User: The target is a sensor histidine kinase/response regulator from Zetaproteobacteria.
Target sequence: MSDYITEALQNRRVLIADDDTAVRKLLVKIMTKKGFDVTDAEDGKRALELYRHAAGGFDLLMTDICMPEMNGCDLIREIRRQDQCLPIIVVSGYADPDLVIEIEACNATLFEKPIDFRALYQCLDSLQSVGSN
Starting binder: DEKRARREFLKDQLQRMFRELYRLTDLIKYYARRNKGGSPEARFVLRILKRFRIDIIEQFIEALDEFEEAEEE

Here is the predicted structure of the unmutated complex.
Amino acid sequence: MSDYITEALQNRRVLIADDDTAVRKLLVKIMTKKGFDVTDAEDGKRALELYRHAAGGFDLLMTDICMPEMNGCDLIREIRRQDQCLPIIVVSGYADPDLVIEIEACNATLFEKPIDFRALYQCLDSLQSVGSN
Amino acid sequence: DEKRARREFLKDQLQRMFRELYRLTDLIKYYARRNKGGSPEARFVLRILKRFRIDIIEQFIEALDEFEEAEEE
Repeated sequence: MSDYITEALQNRRVLIADDDTAVRKLLVKIMTKKGFDVTDAEDGKRALELYRHAAGGFDLLMTDICMPEMNGCDLIREIRRQDQCLPIIVVSGYADPDLVIEIEACNATLFEKPIDFRALYQCLDSLQSVGSN
Repeated sequence: DEKRARREFLKDQLQRMFRELYRLTDLIKYYARRNKGGSPEARFVLRILKRFRIDIIEQFIEALDEFEEAEEE
């Protein structure tokens, strides 16, 4: 009973990894308004640390590709070693066919910059609807 | 109706601002690299671009608030 009620009242948790402070803070505001409980990181190494130490885990990862310390592709590979089901959104300024294949092989959704805001909102709405089950 | 037209206008506005934010971010990264190379002109342009991006982010947040209110009605 209490576990069911607690689960139904919890906000969905998102981890955001982006090295541009202004863009990262805007994404935090966007995701917060969509009802997510947001954790952000300025690079992939910090994001991986936060992922590994988060009790209860995350419901979504949003990551840029080009980051210092650990790029987004490396981050995704490390997470997929332990978690095959976490929804992952990847943002890239350039997506050659090899990058697209790699991201799809990791079961992640690629958004090329400039991000299509309508498509992003549709994706987020679908993630929240499924999670309400 | 007028309510649907307002929502579509806000959606288009948000899309355009999001696109401009990413374009400005690319320009800022370009001039930040040139500034590390010691270009005084790059420093000046970089300050202007960063201020402009802040203004667009503020406008985006205001439009997003209005859009979210329209969605709930």
All structures and binding outcomes here are computed predictions, not measurements.

Step one is K11→L/F18→I/K29→Q/E68→V. Binder K11 grazes target R118, and F18 packs on target I30, I115, F117 and L120. Binder K29 sits near target K113, and E68 hydrogen-bonds to target Y121. Is predicted binding enhanced?

Advisor: Yes, enhanced, and all four changes carry forward. L11 packs on target F117, I18 on P114 and F117. Q29 has no steady contact, and V68 grazes target K33 and Y121. Removing two lysines near positive target residues may ease repulsion, though no change is isolated.

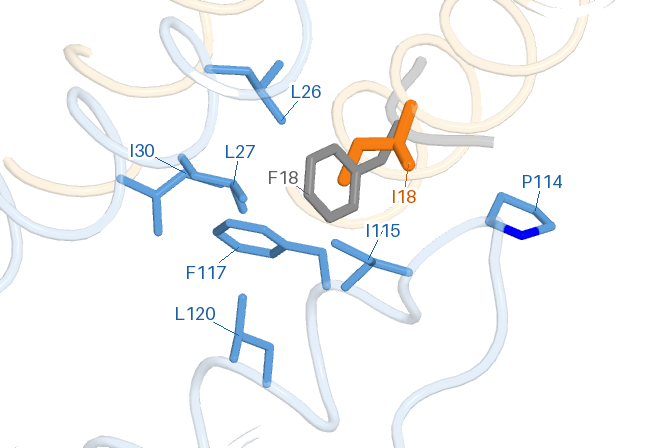
F18→I near target I30, P114 and F117, with the old side chain gray, the new one orange and target residues blue. Each close-up shows one of several predicted models, with close polar atoms joined by dashes; some don't hold up in repeat predictions, and the text doesn't count them.

User: Next is Y22→V/F67→T. Y22 packs on target K113, P114 and I115, and F67 on F117 and Y121. Is this predicted to bind better?

Advisor: No, far worse, with no reliable bound arrangement. Losing two rings probably strips away too much packing surface.

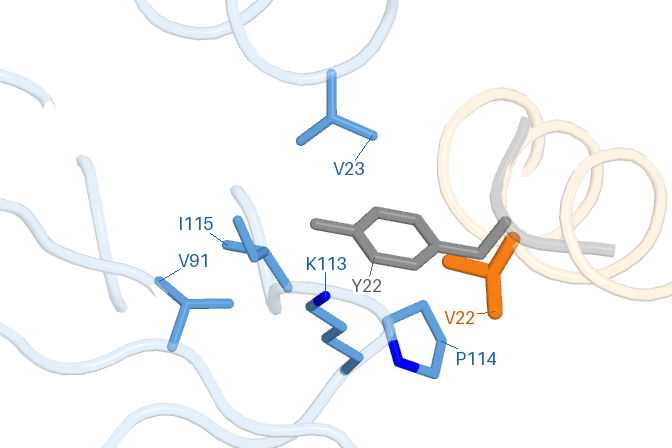
Y22→V, overlaid on the earlier pose, near target K113, P114 and I115.

User: Take R7→Q/Q15→L/R19→Y/I61→V. R7 lies near target R118, while Q15 hydrogen-bonds to the target backbone at I115 and F117 and contacts D116. R19 rests on target P114, I61 on target K29. Is modelled binding tighter or looser?

Advisor: Much looser, and the binder's placement is uncertain. One suspect is L15, whose side chain cannot make hydrogen bonds.

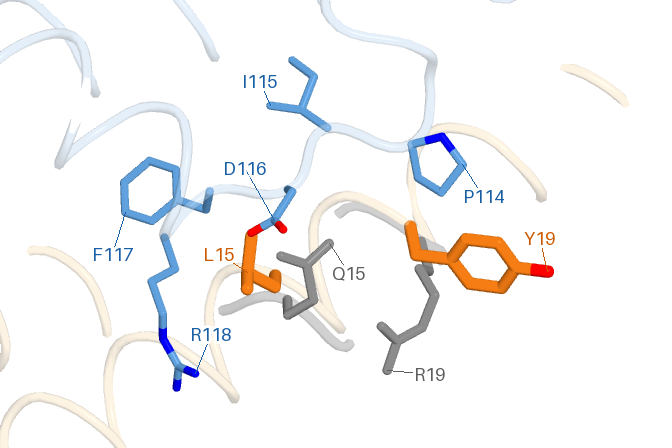
Q15→L/R19→Y beside the target stretch from P114 to R118.

User: Q15→K/F67→Y alters that backbone-binding glutamine and the ring on target F117 and Y121. True or false: predicted binding changes very little.

Advisor: False; it deteriorates sharply, leaving no trustworthy pose. Lysine cannot both donate and accept hydrogen bonds as glutamine does, which may explain it.

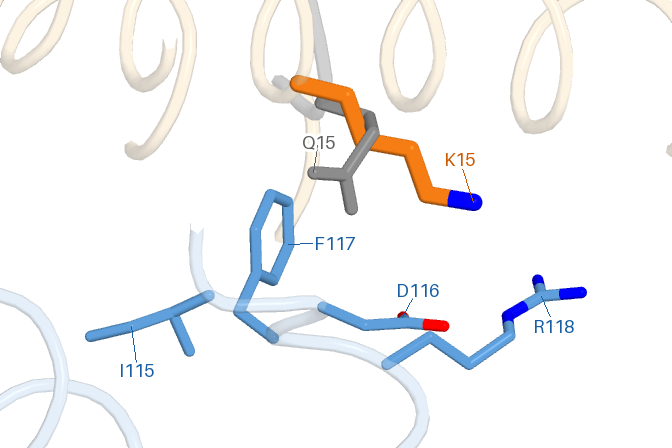
Q15→K near target I115, D116 and F117.

User: What about R7→K/L11→N/I61→V/F67→Y? The old residues lie by target R118, F117, K29 and the F117/Y121 pair, respectively. Is computed binding enhanced?

Advisor: No, diminished. V61 and Y67 keep their partners, K7 has no steady contact, and N11 only brushes target F117 and R118. Lost hydrophobic packing at 11 is a plausible cause. The pose survives Y67, pointing to K15 in the previous step.

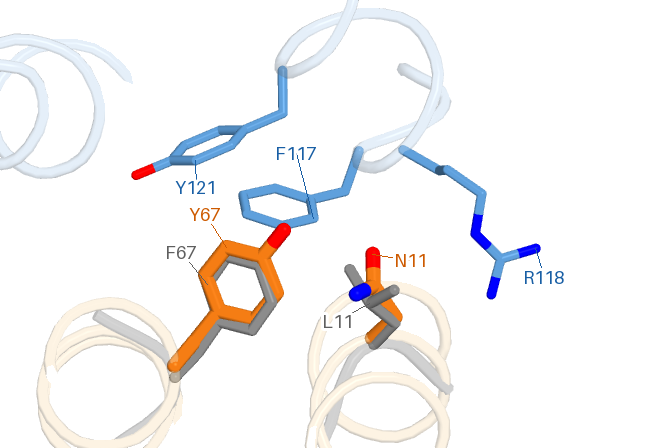
F67→Y/L11→N near target F117, R118 and Y121.

User: Now L14→I/Y22→F/R53→N/D65→E. L14 touches target F117, and Y22 the K113–I115 loop. R53 forms a salt bridge with target D20 and touches A22, while D65 pairs with target K33. Is predicted binding better?

Advisor: No, far worse, with no convincing pose. The changes are mostly conservative, but N53 gives up a charge pair, and small shape differences may add up.

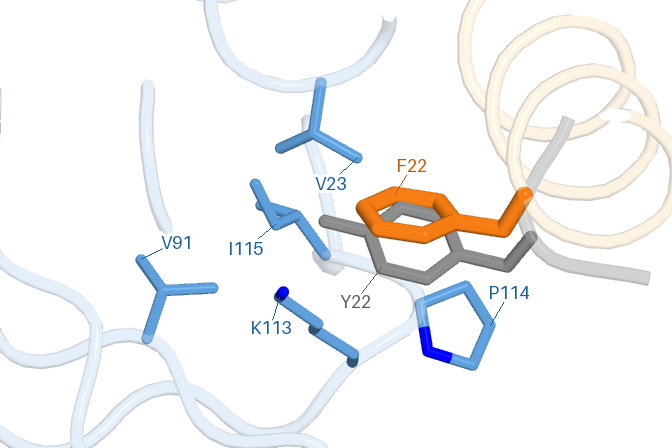
Y22→F near target V23, K113 and P114.

User: Y22→L/R53→I/L64→D/D65→E revisits three of those positions, plus L64, which packs on target K29, I30, K33 and F117. Is the prediction tighter or looser?

Advisor: Far looser, without a dependable pose. Putting a carboxylate against hydrophobic I30 and F117 is probably costly, on top of losing the ring at 22.

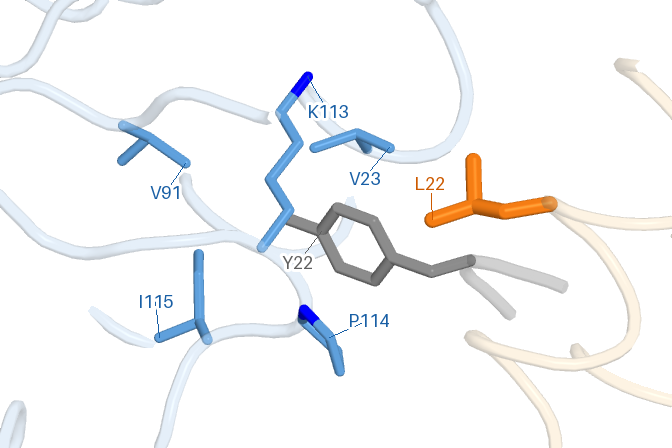
Y22→L, overlaid on the earlier pose, near target V23, K113 and P114.

User: In E8→S/D65→Q, the old residues form salt bridges with target R118 and K33. True or false: modelled binding barely changes.

Advisor: False; it deteriorates. S8 makes no lasting contact, and Q65 keeps a hydrogen bond to target K33 without the charge pairing. These basic target residues seem to prefer acidic partners.

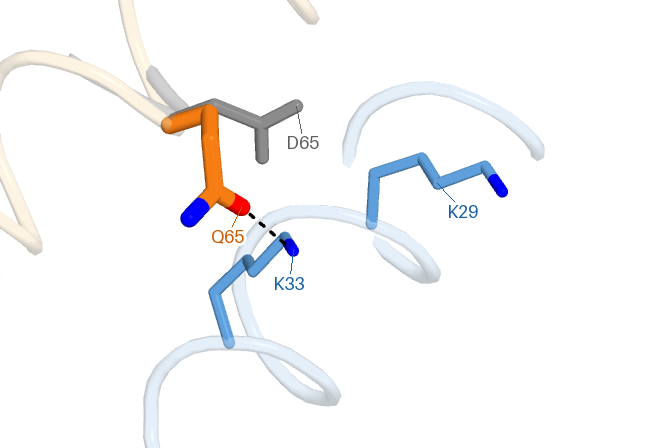
D65→Q near target K29 and K33.

User: Consider L64→A/F67→I. Both old residues touch target F117, with L64 also on K29, I30 and K33, and F67 on Y121. Is predicted binding enhanced?

Advisor: No, greatly diminished, and no clear pose emerges. Smaller side chains probably leave this hydrophobic patch poorly covered.

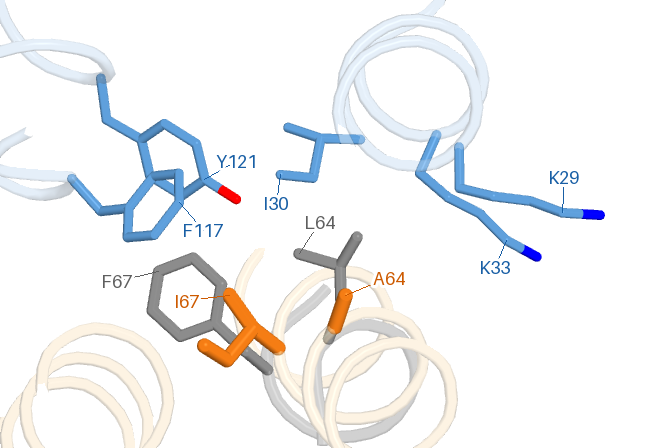
L64→A/F67→I near target I30, K33, F117 and Y121.

User: Next comes L11→A/L14→P/Q15→M/L21→Y. L11 and L14 pack on target F117, Q15 binds the target backbone, and L21 touches target L26. Is this expected to bind better?

Advisor: No, far worse. P14 and M15 touch target F117, but the backbone hydrogen bonds from 15 vanish, and A11 hardly reaches. Y21 packs on target A22 and L26 and hydrogen-bonds to A22's backbone, while binder R53 loses its salt bridge. Proline may also distort the first helix.

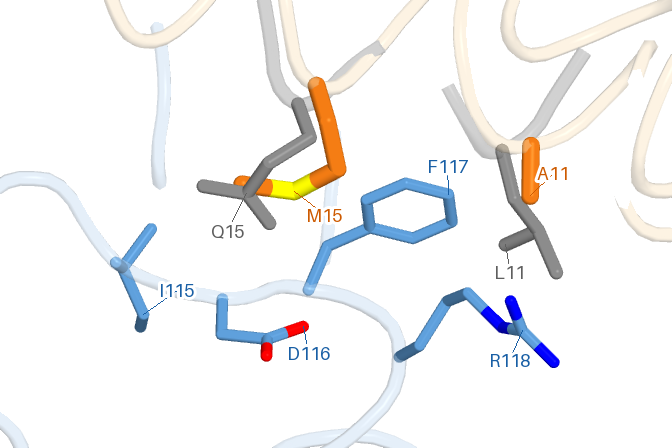
Q15→M/L11→A near target D116, F117 and R118.

User: With R7→Q/D65→W, R7 starts near like-charged target R118 and D65 pairs with target K33. Is computed binding tighter or looser?

Advisor: Looser. Q7 has no stable partner, and W65 lies against target K33. As with Q65, a neutral contact seems a poor substitute for the salt bridge.

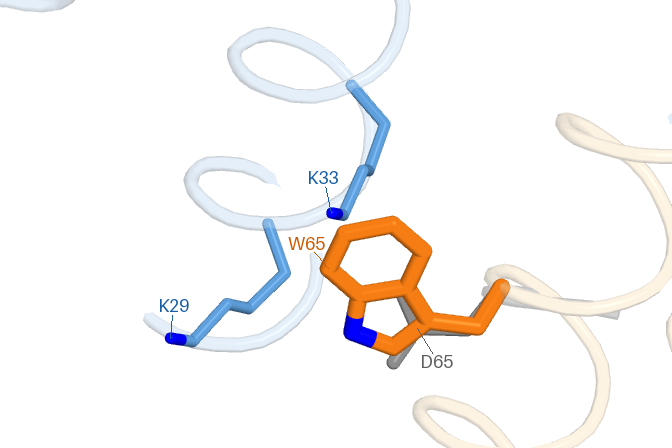
D65→W near target K29 and K33.

User: In I57→F/I61→D, the isoleucines touch target A22 and K29, respectively. True or false: predicted binding changes very little.

Advisor: False; it improves, and both changes join the best design so far. F57 spreads across target A22, K25, L26 and K29, and D61 forms a salt bridge with that K29. Broader packing and a matched charge plausibly outweigh the loss of binder R53's bridge to target D20.

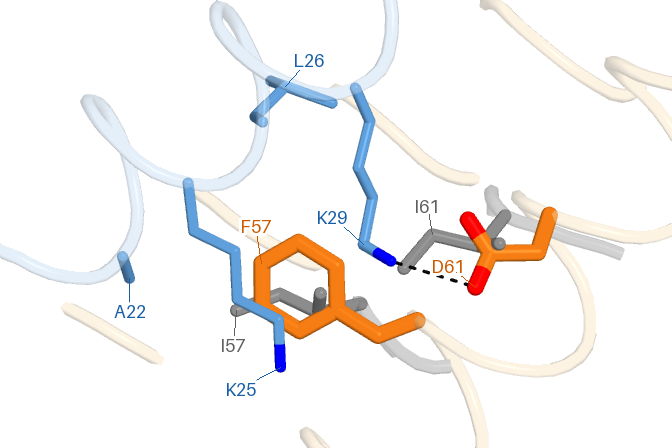
I57→F/I61→D near target A22, K25, L26 and K29.

User: Then L11→F/Y22→K/F60→Y/D61→G. L11 touches target F117 and R118, and Y22 touches V23, K113 and P114. F60 packs on target L26 and I30, and D61 pairs with K29. Is modelled binding enhanced?

Advisor: No, severely diminished, with no credible pose. K22 would bring positive charge near target K113, and G61 removes a salt bridge and may loosen the helix.

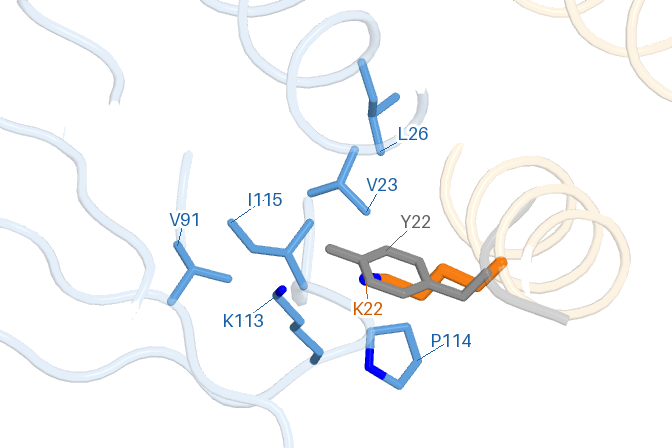
Y22→K, overlaid on the earlier pose, near target V23, K113 and P114.

User: For I18→P/F67→L, I18 contacts target L26, I115 and F117, and F67 contacts F117 and Y121. Is predicted binding better?

Advisor: No, far worse. L67 keeps both partners, but P18 retains only target L26, and binder Q15 loses its bond to the I115 backbone while gaining others at D116 and R118. A mid-helix proline likely disturbs the fit.

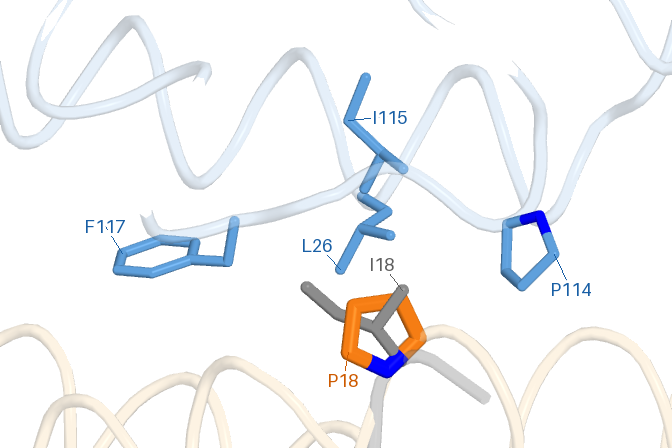
I18→P near target L26, I115 and F117.

User: And F57→L/L64→M? F57 covers target A22, K25, L26 and K29, while L64 touches K33 and F117. Is the prediction tighter or looser?

Advisor: Looser. M64 keeps the same partners, but L57 no longer reaches target K29. The ring's broader reach appears useful.

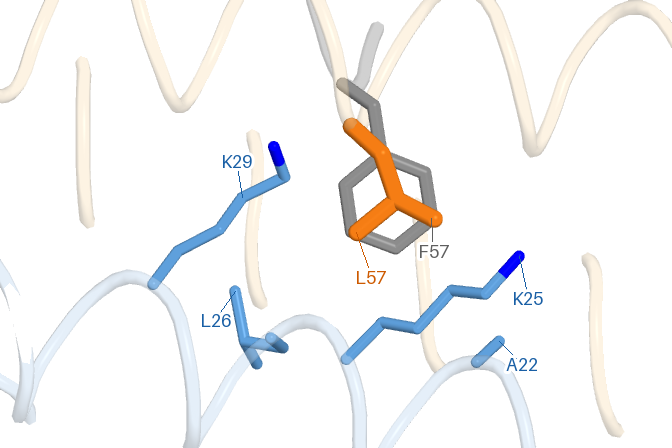
F57→L near target A22, K25, L26 and K29.

User: In L21→F/T25→V, L21 only skims target L26, and T25 skims target D20 and A22. True or false: computed binding hardly changes.

Advisor: False; it improves, and both changes are kept. F21 packs on target A22 and L26, and V25 on V23. A larger ring and a nonpolar replacement for threonine probably cover this hydrophobic helix face more fully.

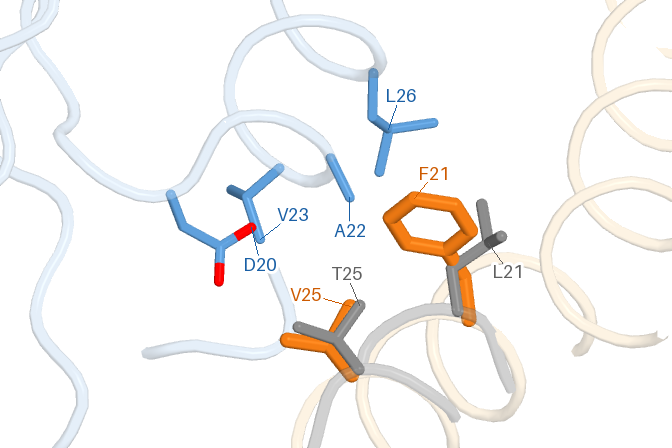
L21→F/T25→V near target D20, A22, V23 and L26.

User: Now Q15→N/Y22→V/R53→N/F57→M. Q15 binds the target backbone at I115 and F117, and Y22 touches target V23, K113 and P114. R53 rests on target A22, and F57 on K25, L26 and K29. Is predicted binding enhanced?

Advisor: No, greatly diminished. N15 hydrogen-bonds to target D116 and the F117 backbone but misses I115. V22 keeps only target P114, M57 only L26, and N53 nothing steady. The smaller side chains seem to thin the interface throughout.

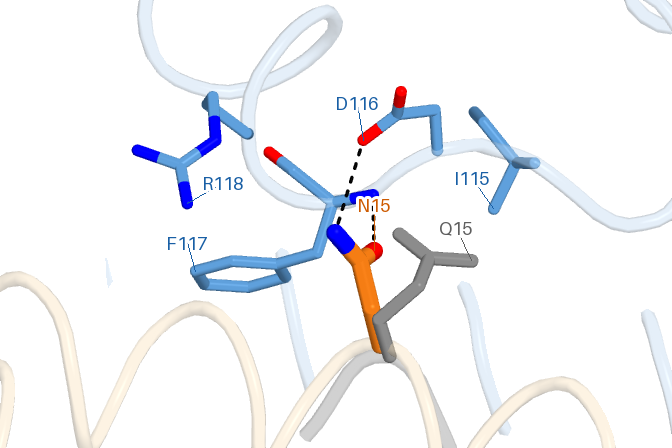
Q15→N near target I115, D116 and F117.

User: Take E8→D/V25→Q/D61→Y/L64→I. E8 and D61 pair with target R118 and K29. V25 touches target V23, and L64 touches K29, K33 and F117. Is modelled binding better?

Advisor: No, worse. D8 keeps its salt bridge, I64 adds target I30, and Q25 trades packing for a hydrogen bond to target D20. Y61 touches target K29 without pairing charges, and binder F57 loses that lysine. These losses may outweigh the gains.

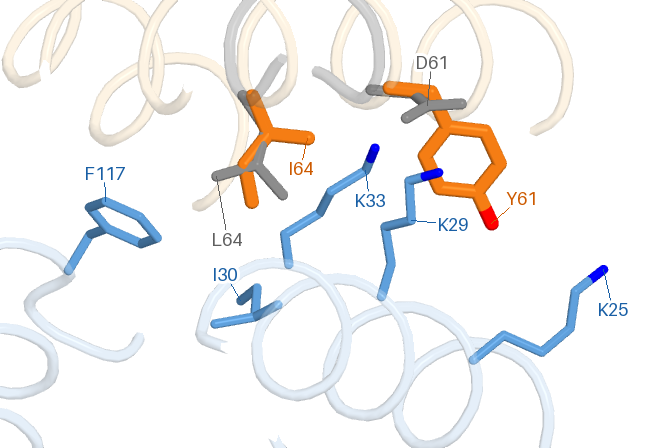
L64→I/D61→Y near target K29, I30, K33 and F117.

User: In R16→A/E71→L, neither old residue steadily contacts the target. Is predicted binding tighter or looser?

Advisor: Neither; it about matches the best design so far, which stays unchanged. A16 still has no steady contact and L71 merely brushes target Y121, so both seem peripheral.

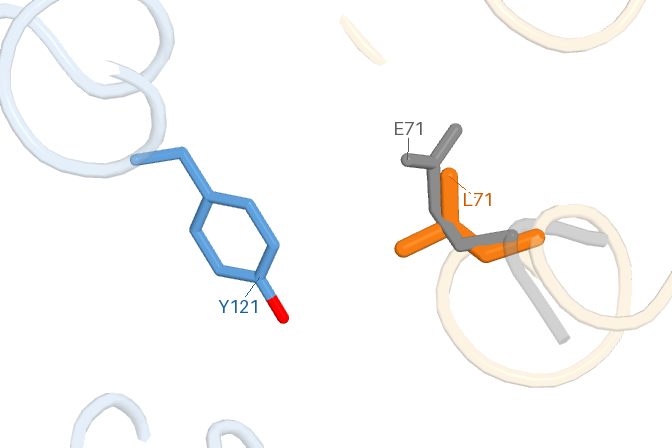
E71→L near target Y121.

User: Which design comes out best, and what does this target want?

Advisor: The best carries K11→L/F18→I/L21→F/T25→V/K29→Q/I57→F/I61→D/E68→V. It is predicted to bind far better than the start, with a confidently modelled interface.
Final binder: DEKRARREFLLDQLQRMIREFYRLVDLIQYYARRNKGGSPEARFVLRILKRFRIDIFEQFDEALDEFVEAEEE

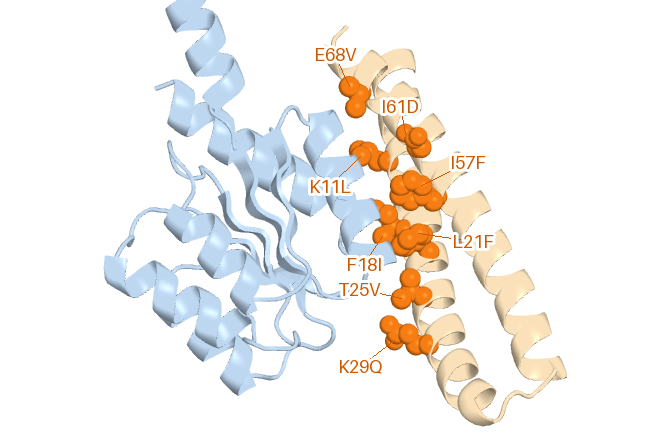
The final complex, with the target pale blue, the binder pale orange and side chains differing from the start as orange spheres.

The predictions favor hydrophobic cover over two target patches. Binder L11, L14, I18, F60, L64 and F67 surround target F117, with F67 also on Y121. Binder F21, V25, F57 and F60 cover the target helix bearing A22, V23, L26 and I30. Both aromatic changes, at 21 and 57, belong to improved designs.

They also favor glutamine at binder 15, hydrogen-bonding to the target backbone at I115 and F117, and tyrosine at 22, against target V23, K113 and P114. Every variant replacing either is predicted to bind far worse, although always alongside other changes.

Around this core, the predictions favor acids at binder 8, 61 and 65, facing target R118, K29 and K33, and a neutral glutamine at 29, which ends up hydrogen-bonded to target D20. They argue against prolines within the first helix, small or polar residues on target F117, lysines near target K113, and neutral replacements for those acids.